# Matching a mixed helix-and-loop surface on xanthine phosphoribosyltransferase

## The site and its chemical problem

The target is xanthine phosphoribosyltransferase from Bacillota, an enzyme that salvages purines by joining xanthine to a ribose-phosphate group. The binder is a 63-residue miniprotein whose two helices face the target. Every structure and every outcome described here is computed; none is measured.

Target sequence: MERLKERILRDGRVKEGNIIKVDSFLNHQIDIALLNEIGREFKRLFDGEKITKILTIEASGIAIACITAQYFHVPVVFAKKAASQNIDGDVYTSAIMSFTHGNEYTAILEKRFLTPEDRVLILDDFLATGKAQLGMLDIAGQAGASVAGIGIVIEKGFQGGGDKLRAAGYNLQSLAIIDGMENCTIRFRD

Starting binder sequence: QESARERRIKELEKDLKRAERILKGLESSKKTDDSSEFHKKLLKINITALRRVLDRLYAKAAQ

A model of the two together, with the target as the first chain:
């Protein structure tokens, strides 16, 4: 998506440690006109799928999911992040793990909002190692729901999560794939 | 002329076979790092989902 790549080059801020800040337009302050273009692009990419629901995770994915849901005419459900206490009701859970810190959080979703009859589109702002995406896939699997695809606004291609998702057979569509950030220069895949 | 259901079954069977082949390779490699375990978990989740969808489609085709 060329408009997104241009915006990342213009207003994105490259930081030490292979970090790109997009907080001025995507995940803290939100440019709604850009989000509408993103939602239309996801509609185009997944239009052949019979989606019943959009699944995301709090917090930054919710805005993207809501804008995109207008084009599909389906509800949005999002997993909540919990420290593993005060889990009320009948929920699906997925522990999100790190290599160095153990369980970073537990993703939870009430079972009444995701059923075997659902066919979900998973949306999120970033894909890096793919841990958040694995959590949402695990929850969908527990529910017996099918996954029509995974839509990502920005993929950090050099972190490998996207490559593993594609190799596992998922319909992953990323609007921008960054393959490198050497010398504060962003290199997009294409 | 092939029905839409038959085409979808063939596509999903191909996807399942590919995912099973990749998982078998990963399980044989003796790698036990977190990246390899993450990849195996992704494949196991997708294989289970593909089998479930295929079972529904096979049941409908038998009606």
């Amino acid at each position: 998506m060329e408009r997104l790549k241009e915006r990342i080059l213009r207003d994105g801020r490259v930081k030490e440690g292979n970090i790109i800040k997009v907080d001025s337009f995507l995940n803290h302050q939100i440019d709604i006109a850009l989000l509408n273009e993103i939602g239309r692009e996801f509609k185009r990419l997944f239009d052949g799928e019979k989606i019943t629901k959009i699944l995301t995770i709090e917090a930054s994915g919710i805005a993207i999911a809501c804008i995109t849901a207008q084009y599909f005419h389906v509800p949005v459900v999002f997993a909540k992040k919990a420290a593993s206490q005060n889990i009320d009701g009948d929920v699906y859970t997925s522990a999100i793990m790190s290599f160095t810190h153990g369980n970073e959080y537990t993703a939870i979703l009430e079972k009444r909002f995701l059923t075997p009859e659902d066919r979900v589109l998973i949306l999120d702002d970033f894909l890096a190692t793919g841990k958040a995406q694995l959590g949402m896939l695990d929850i969908a699997g527990q529910a017996g729901a099918s996954v029509a695809g995974i839509g990502i606004v920005i993929e950090k291609g050099f972190q490998g999560g996207g490559d593993k998702l594609r190799a596992a057979g998922y319909n992953l569509q990323s609007l921008a794939i960054i393959d490198g950030m050497e010398n504060c220069t962003i290199r997009f895949r294409d | 002329q092939e029905s839409a259901r038959e085409r979808r079954i063939k596509e999903l069977e191909k996807d399942l076979k590919r995912a099973e082949r990749i998982l078998k390779g990963l399980e044989s490699s003796k790698k036990t790092d977190d990246s390899s375990e993450f990849h195996k978990k992704l494949l196991k989740i997708n294989i289970t989902a593909l089998r479930r969808v295929l079972d529904r489609l096979y049941a409908k085709a038998a009606q």

The site is chemically uneven. Target leucines L134 and L137 offer greasy surface, but charged K131, D138 and K164 sit close by. Around them, loops and helix ends such as G141, G144 and A167 to Y170 have small side chains or none, so much of what they offer is backbone. A binder has to cover the leucines, live with the charges and find polar partners along the exposed backbone.

## The K164 to Y170 edge and the L137 helix

The first step combines E11Q and I22K on helix 1 with H39I on helix 2. The starting design has no reliable placement on the target, so the old residues' contacts cannot be described. Together the changes are expected to help greatly, and all three are carried forward. K22 now hydrogen-bonds to the backbone of target A167, and I39 packs against K164, while Q11 has no lasting contact. A plausible reason is that a charged side chain suits exposed backbone better than isoleucine does, though the step cannot divide the credit.

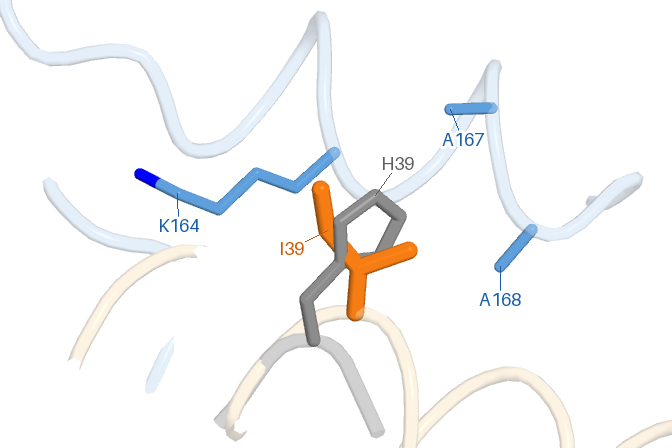
Close-up of H39I near target residues K164, A167 and A168, with the old side chain in gray, the new one in orange and the target's residues in blue. Throughout, dashed lines are the polar contacts of just the one model drawn; some don't hold up in repeat predictions, and the text doesn't count them.

The next step brings I45G, N46S and R52N, all on helix 2. In the best design so far, I45 packs on target L137 and D138. N46 packs on Y170, and its side chain bonds to the backbone of A168 while its own backbone bonds to Y170. R52 reaches the backbone of G141 and lies against G144. This trio is expected to hurt badly, and the best design stands. The model no longer places the binder with confidence, so no new contacts can be read. All three side chains shrink, which probably costs both packing and reach.

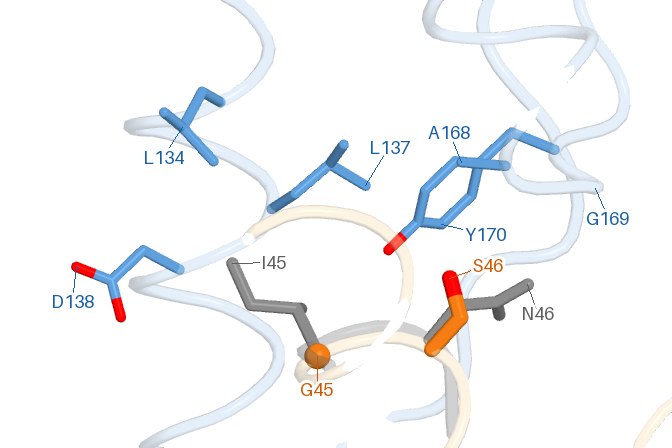
Close-up of N46S and I45G, with the variant laid onto the earlier design's pose, near target residues L134, L137, D138, A168, G169 and Y170.

Step three tests K22L, S35D and L42I. K22 holds the backbone of A167, S35 only grazes K164, and L42 packs across target L134, K164, L165, A168 and Y170, with a backbone bond to Y170. The combination is expected to hurt, and none of it is kept. The binder settles in a different pose: L22 meets G169 and Y170, D35 forms salt bridges with K131 and K164, and I42 moves to L137 and D138. The new salt bridges evidently do not make up for the rest, but with the whole pose shifted, the contacts do not show which change is to blame.

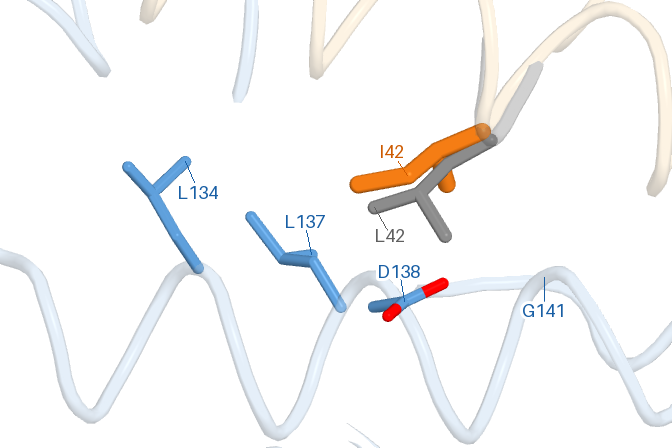
Close-up of L42I, with the old binder laid onto the new pose, near target residues L134, L137, D138 and G141.

Another trio follows: I39L, L42R and R56H. I39 packs on K164, L42 covers the broad patch just described, and R56 bonds to the backbone of P116 and G144. A large loss is predicted, and the best design is unchanged. No dependable pose remains. The likeliest problem is L42R, which puts a positive charge where leucine was packing, close to target K164, but the other two changes may contribute.

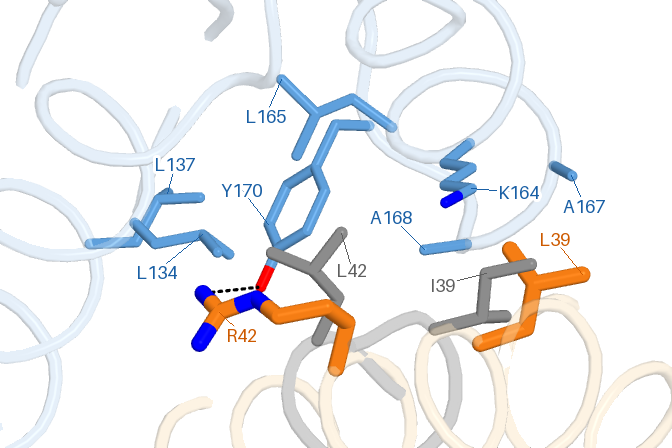
Close-up of L42R and I39L near target residues L134, L137, K164, L165, A167, A168 and Y170.

## The A168 surface and the G141 to G144 turn

Now S35A, L43F and R52Q are made together. S35 has only a light touch on K164, L43 packs on A168, and R52 spans the backbone of G141 and the surface of G144. The set is expected to hurt severely, so the previous residues stay. The model gives no trustworthy arrangement to inspect. Glutamine is shorter than arginine and uncharged, which may weaken the hold on G141, yet the larger ring at position 43 is an equally open suspect.

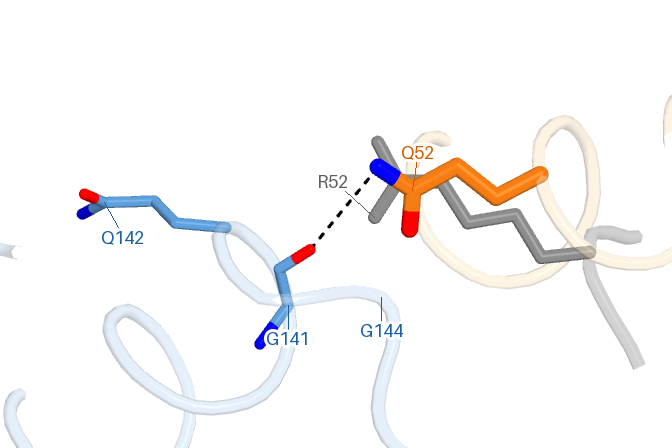
Close-up of R52Q near target residues G141, Q142 and G144.

K22W, S35W and N46A come next. They replace the lysine bonded to the backbone of A167, the serine at the edge of K164, and the asparagine that serves A168 and Y170. Here too the predicted effect is strongly harmful, and the changes are dropped. The binding pose is lost. Two bulky aromatic rings arrive as two polar side chains with backbone partners disappear, a poor exchange if those bonds matter, though nothing separates the three effects.

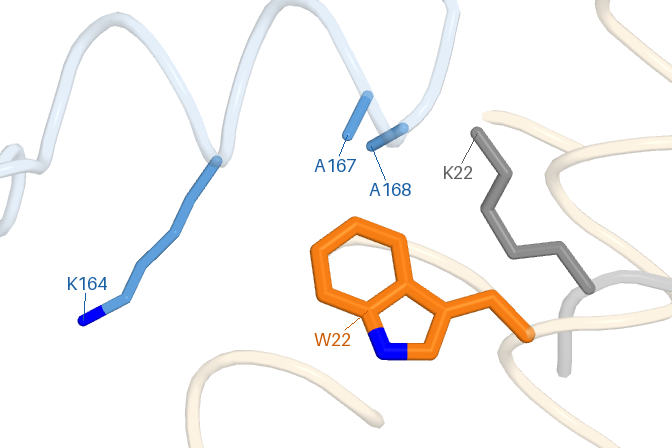
Close-up of K22W near target residues K164, A167 and A168.

The following step joins K22Y, F38D and L43F. Besides K22 and L43, it alters F38, which packs on target G130, K131, L134 and K164. The design is expected to fare far worse, and the best one holds its place. Its position on the target is no longer defined. Aspartate could in principle attract the two lysines, but it is small and charged and cannot replace phenylalanine's cover over L134, which may be the main cost.

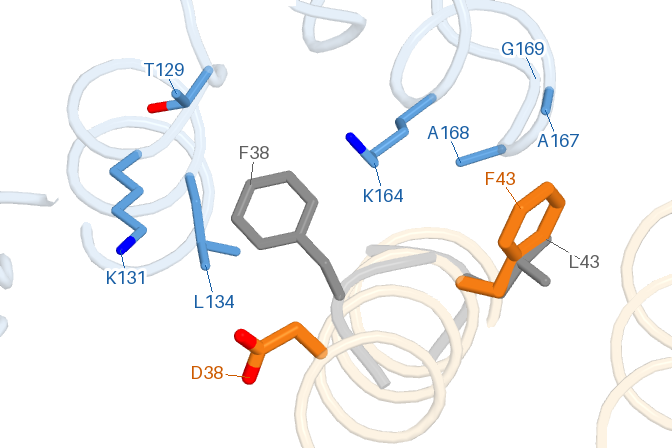
Close-up of F38D and L43F, with the variant laid onto the earlier design's pose, near target residues T129, K131, L134, K164, A167, A168 and G169.

## From L134 to the P116 loop

Only two changes are made in this step, K41N and R56S. K41 packs on L134, and R56 bonds to the backbone of P116 and G144. The pair is expected to hurt greatly, so lysine and arginine remain. Neither N41 nor S56 keeps a lasting contact with the target. Both replacements are shorter, and lost reach is the simplest explanation.

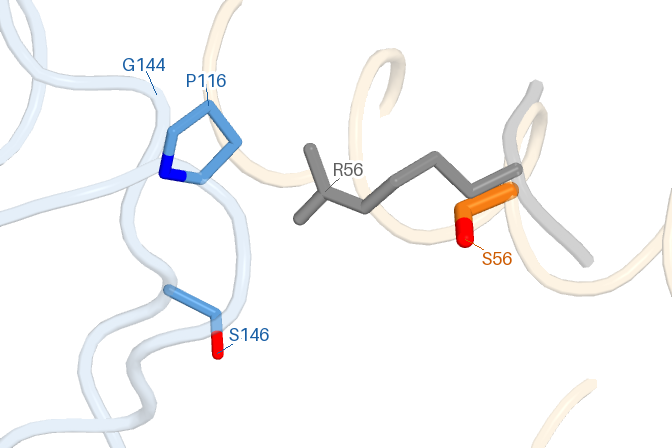
Close-up of R56S near target residues P116, G144 and S146.

F38Y, L42K and L43W are then tried together, at three positions whose old residues cover L134, K164 and A168. Again the prediction is a steep loss, and none of the three is adopted. The modelled complex has no firm pose. L42K repeats the difficulty of L42R, a positive charge in a greasy patch beside target K164, and this may outweigh whatever the aromatic changes do.

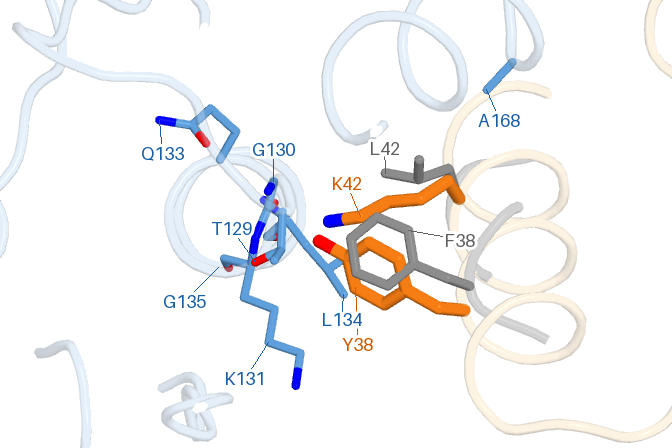
Close-up of L42K and F38Y, with the variant laid onto the earlier design's pose, near target residues T129, G130, K131, Q133, L134, G135 and A168.

## The L137 to Y170 surface and the P116 to E117 loop

I45V and N46M form the next step. I45 lies against L137 and D138, while N46 packs on Y170 and bonds through its side chain to the backbone of A168. The pair is expected to help, and both changes are carried forward. V45 keeps L137, and M46 packs on G169 and Y170 while its backbone bond to Y170 survives. Elsewhere R52 gains a bond to the backbone of Q142, and R56 packs on P116. Methionine's longer nonpolar chain probably repays the lost side-chain bond with wider contact.

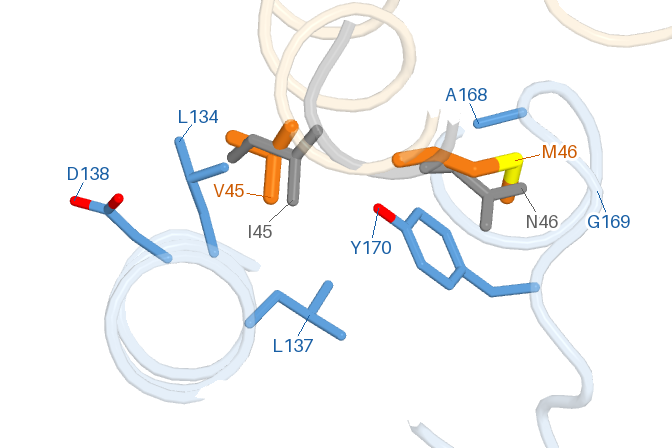
Close-up of N46M and I45V near target residues L134, L137, D138, A168, G169 and Y170.

The next changes are R8L, A49T and R56Y. R8 sits near target R119, like charge facing like; A49 grazes G141; R56 packs on P116 and bonds to its backbone. Together they are expected to improve binding, and all three join the best design so far. L8 lightly touches R119, T49 packs on G141, and Y56 packs on P116 and E117 with a hydrogen bond to E117. R52 loses its bond to Q142. Removing the repulsion at R119 is one likely benefit, but the tyrosine and threonine contacts may matter as much.

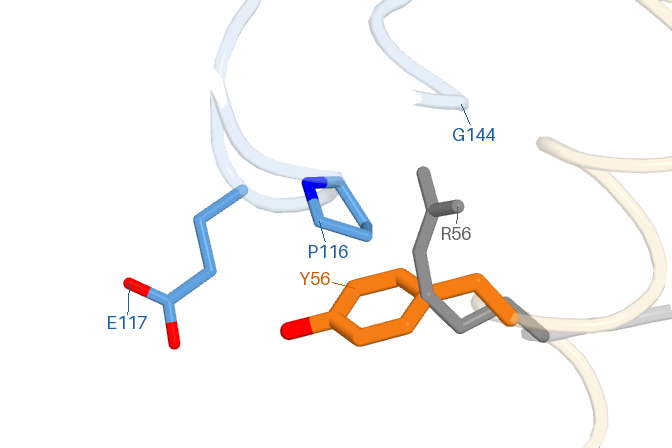
Close-up of R56Y near target residues P116, E117 and G144.

## K164, S146 and the K50 loop

I39H, L43F and V53L are tested next, where I39 packs on K164, L43 on A168 and V53 on S146. They are expected to hurt greatly, and the best design keeps its residues. H39 still packs on K164, but F43 and L53 hold no steady contact. K22 loses its bond to A167, and L42 loses K164 and L165. D34 picks up F99, T100 and a salt bridge to K131, without rescuing the prediction. The larger side chains at 43 and 53 may fit poorly and disturb their neighbors.

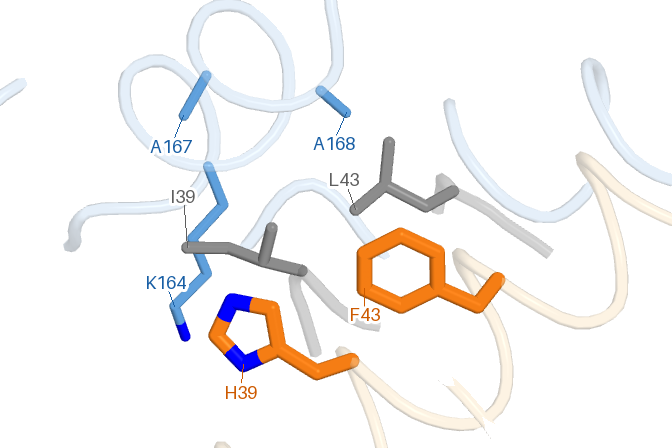
Close-up of I39H and L43F near target residues K164, A167 and A168.

A4P, R5D and V53S follow. A4 and R5 have no lasting contact, and V53 packs on S146. This combination is expected to help, and its changes are carried forward. D5 forms a salt bridge with K50, S53 still packs on S146, and P4 touches nothing. L12 also reaches S146, and R52 packs on G144 again. The clearest gain is the opposite charge facing K50, although the other changes may share in the effect.

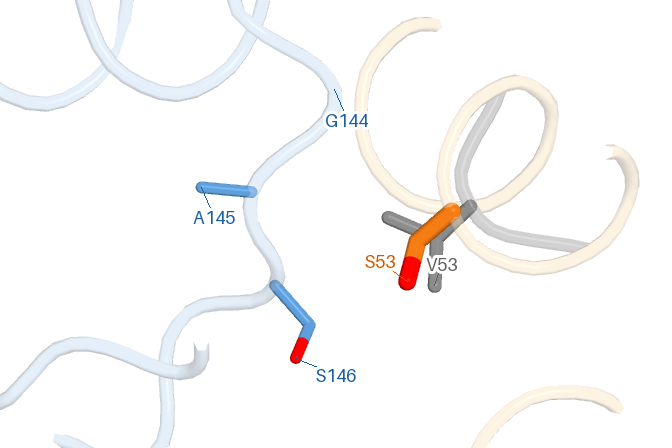
Close-up of V53S near target residues G144, A145 and S146.

## A167, G130 and the central leucines

This step pairs K22I with F38Y. K22 bonds to the backbone of A167, and F38 packs on G130, K131, L134 and K164. The two are expected to hurt, and the best design is retained. I22 merely brushes A167. Y38 gains a bond to the backbone of G130 but packs only on L134 and K164. The missing lysine bond is a likely cause, while the tyrosine appears to trade packing for polarity.

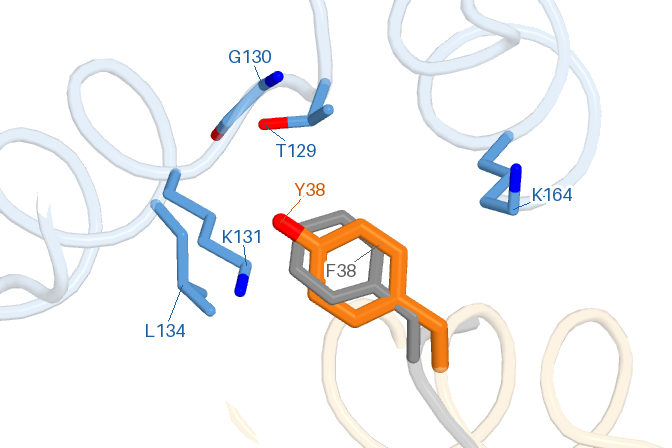
Close-up of F38Y near target residues T129, G130, K131, L134 and K164.

V45S, M46L and Y56F complete the changes examined. V45 packs on L134 and L137, M46 on G169 and Y170, and Y56 on P116 and E117. The trio is expected to hurt severely and is not kept. S45 has only faint contacts, L46 loses G169, and F56 keeps both neighbors. S53 gains bonds to the backbone of G144 and S146, but L12 leaves S146. Polar serine beside two leucines is a reasonable suspect, yet so many contacts survive that they do not fully explain the size of the drop.

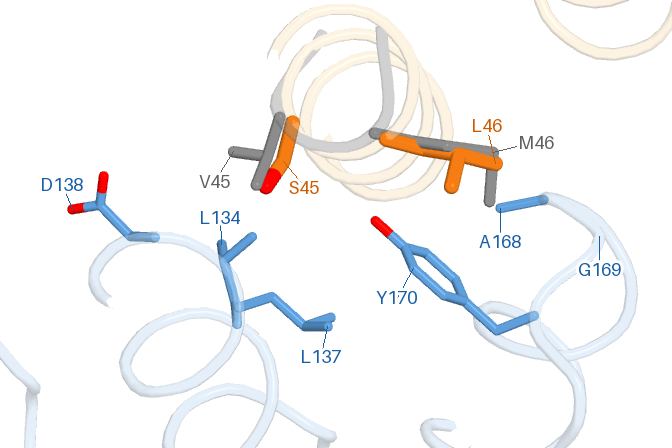
Close-up of V45S and M46L near target residues L134, L137, D138, A168, G169 and Y170.

The best design overall is therefore the one that takes up A4P, R5D and V53S on top of the earlier accepted changes. It is expected to be far better than the start, and its modelled interface is confident.

Final binder sequence: QESPDERLIKQLEKDLKRAERKLKGLESSKKTDDSSEFIKKLLKVMITTLRRSLDYLYAKAAQ

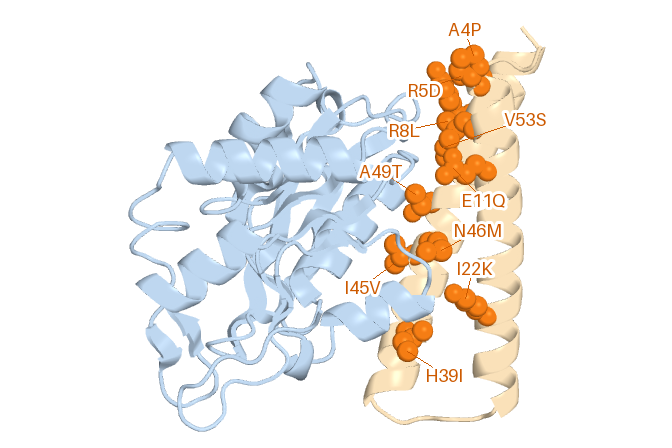
The whole final complex, with the target in pale blue, the binder in pale orange and the side chains that differ from the start shown as orange spheres.

## What this target wants from a binder

The predictions favor a greasy center on helix 2. Leucine at 42 covers L134, K164, L165, A168 and Y170; isoleucine, arginine and lysine there all appear in steps expected to hurt. Phenylalanine at 38 spans G130 to K164, and neither tyrosine nor aspartate is favored in its place. Leucine at 43 suits small A168, while every step with phenylalanine or tryptophan there falls. Isoleucine at 39 is retained over leucine and histidine. Since these changes always came with others, each is a preference rather than a proven rule.

Positions 45 and 46 face L137 and Y170. Valine and methionine are the favored pair; glycine or serine at 45, and serine, alanine or leucine at 46, occur only in losing combinations.

Around this center, the exposed backbone calls for long polar side chains. Lysine at 22 reaches A167, and leucine, isoleucine, tryptophan and tyrosine all fare worse in company. Arginine at 52 reaches G141 and Q142, where asparagine and glutamine are not favored. Tyrosine at 56 suits P116 and E117; whether it needs its hydroxyl is unresolved, because phenylalanine was tried only alongside other changes.

At the rim, charge should be matched to the target: aspartate at 5 facing K50, and no positive charge at 8 near R119. A small residue at 53 is enough beside S146. What to avoid, on these predictions, is charge over the leucine patch, bulky rings against A168, and short side chains where reach to the backbone is needed.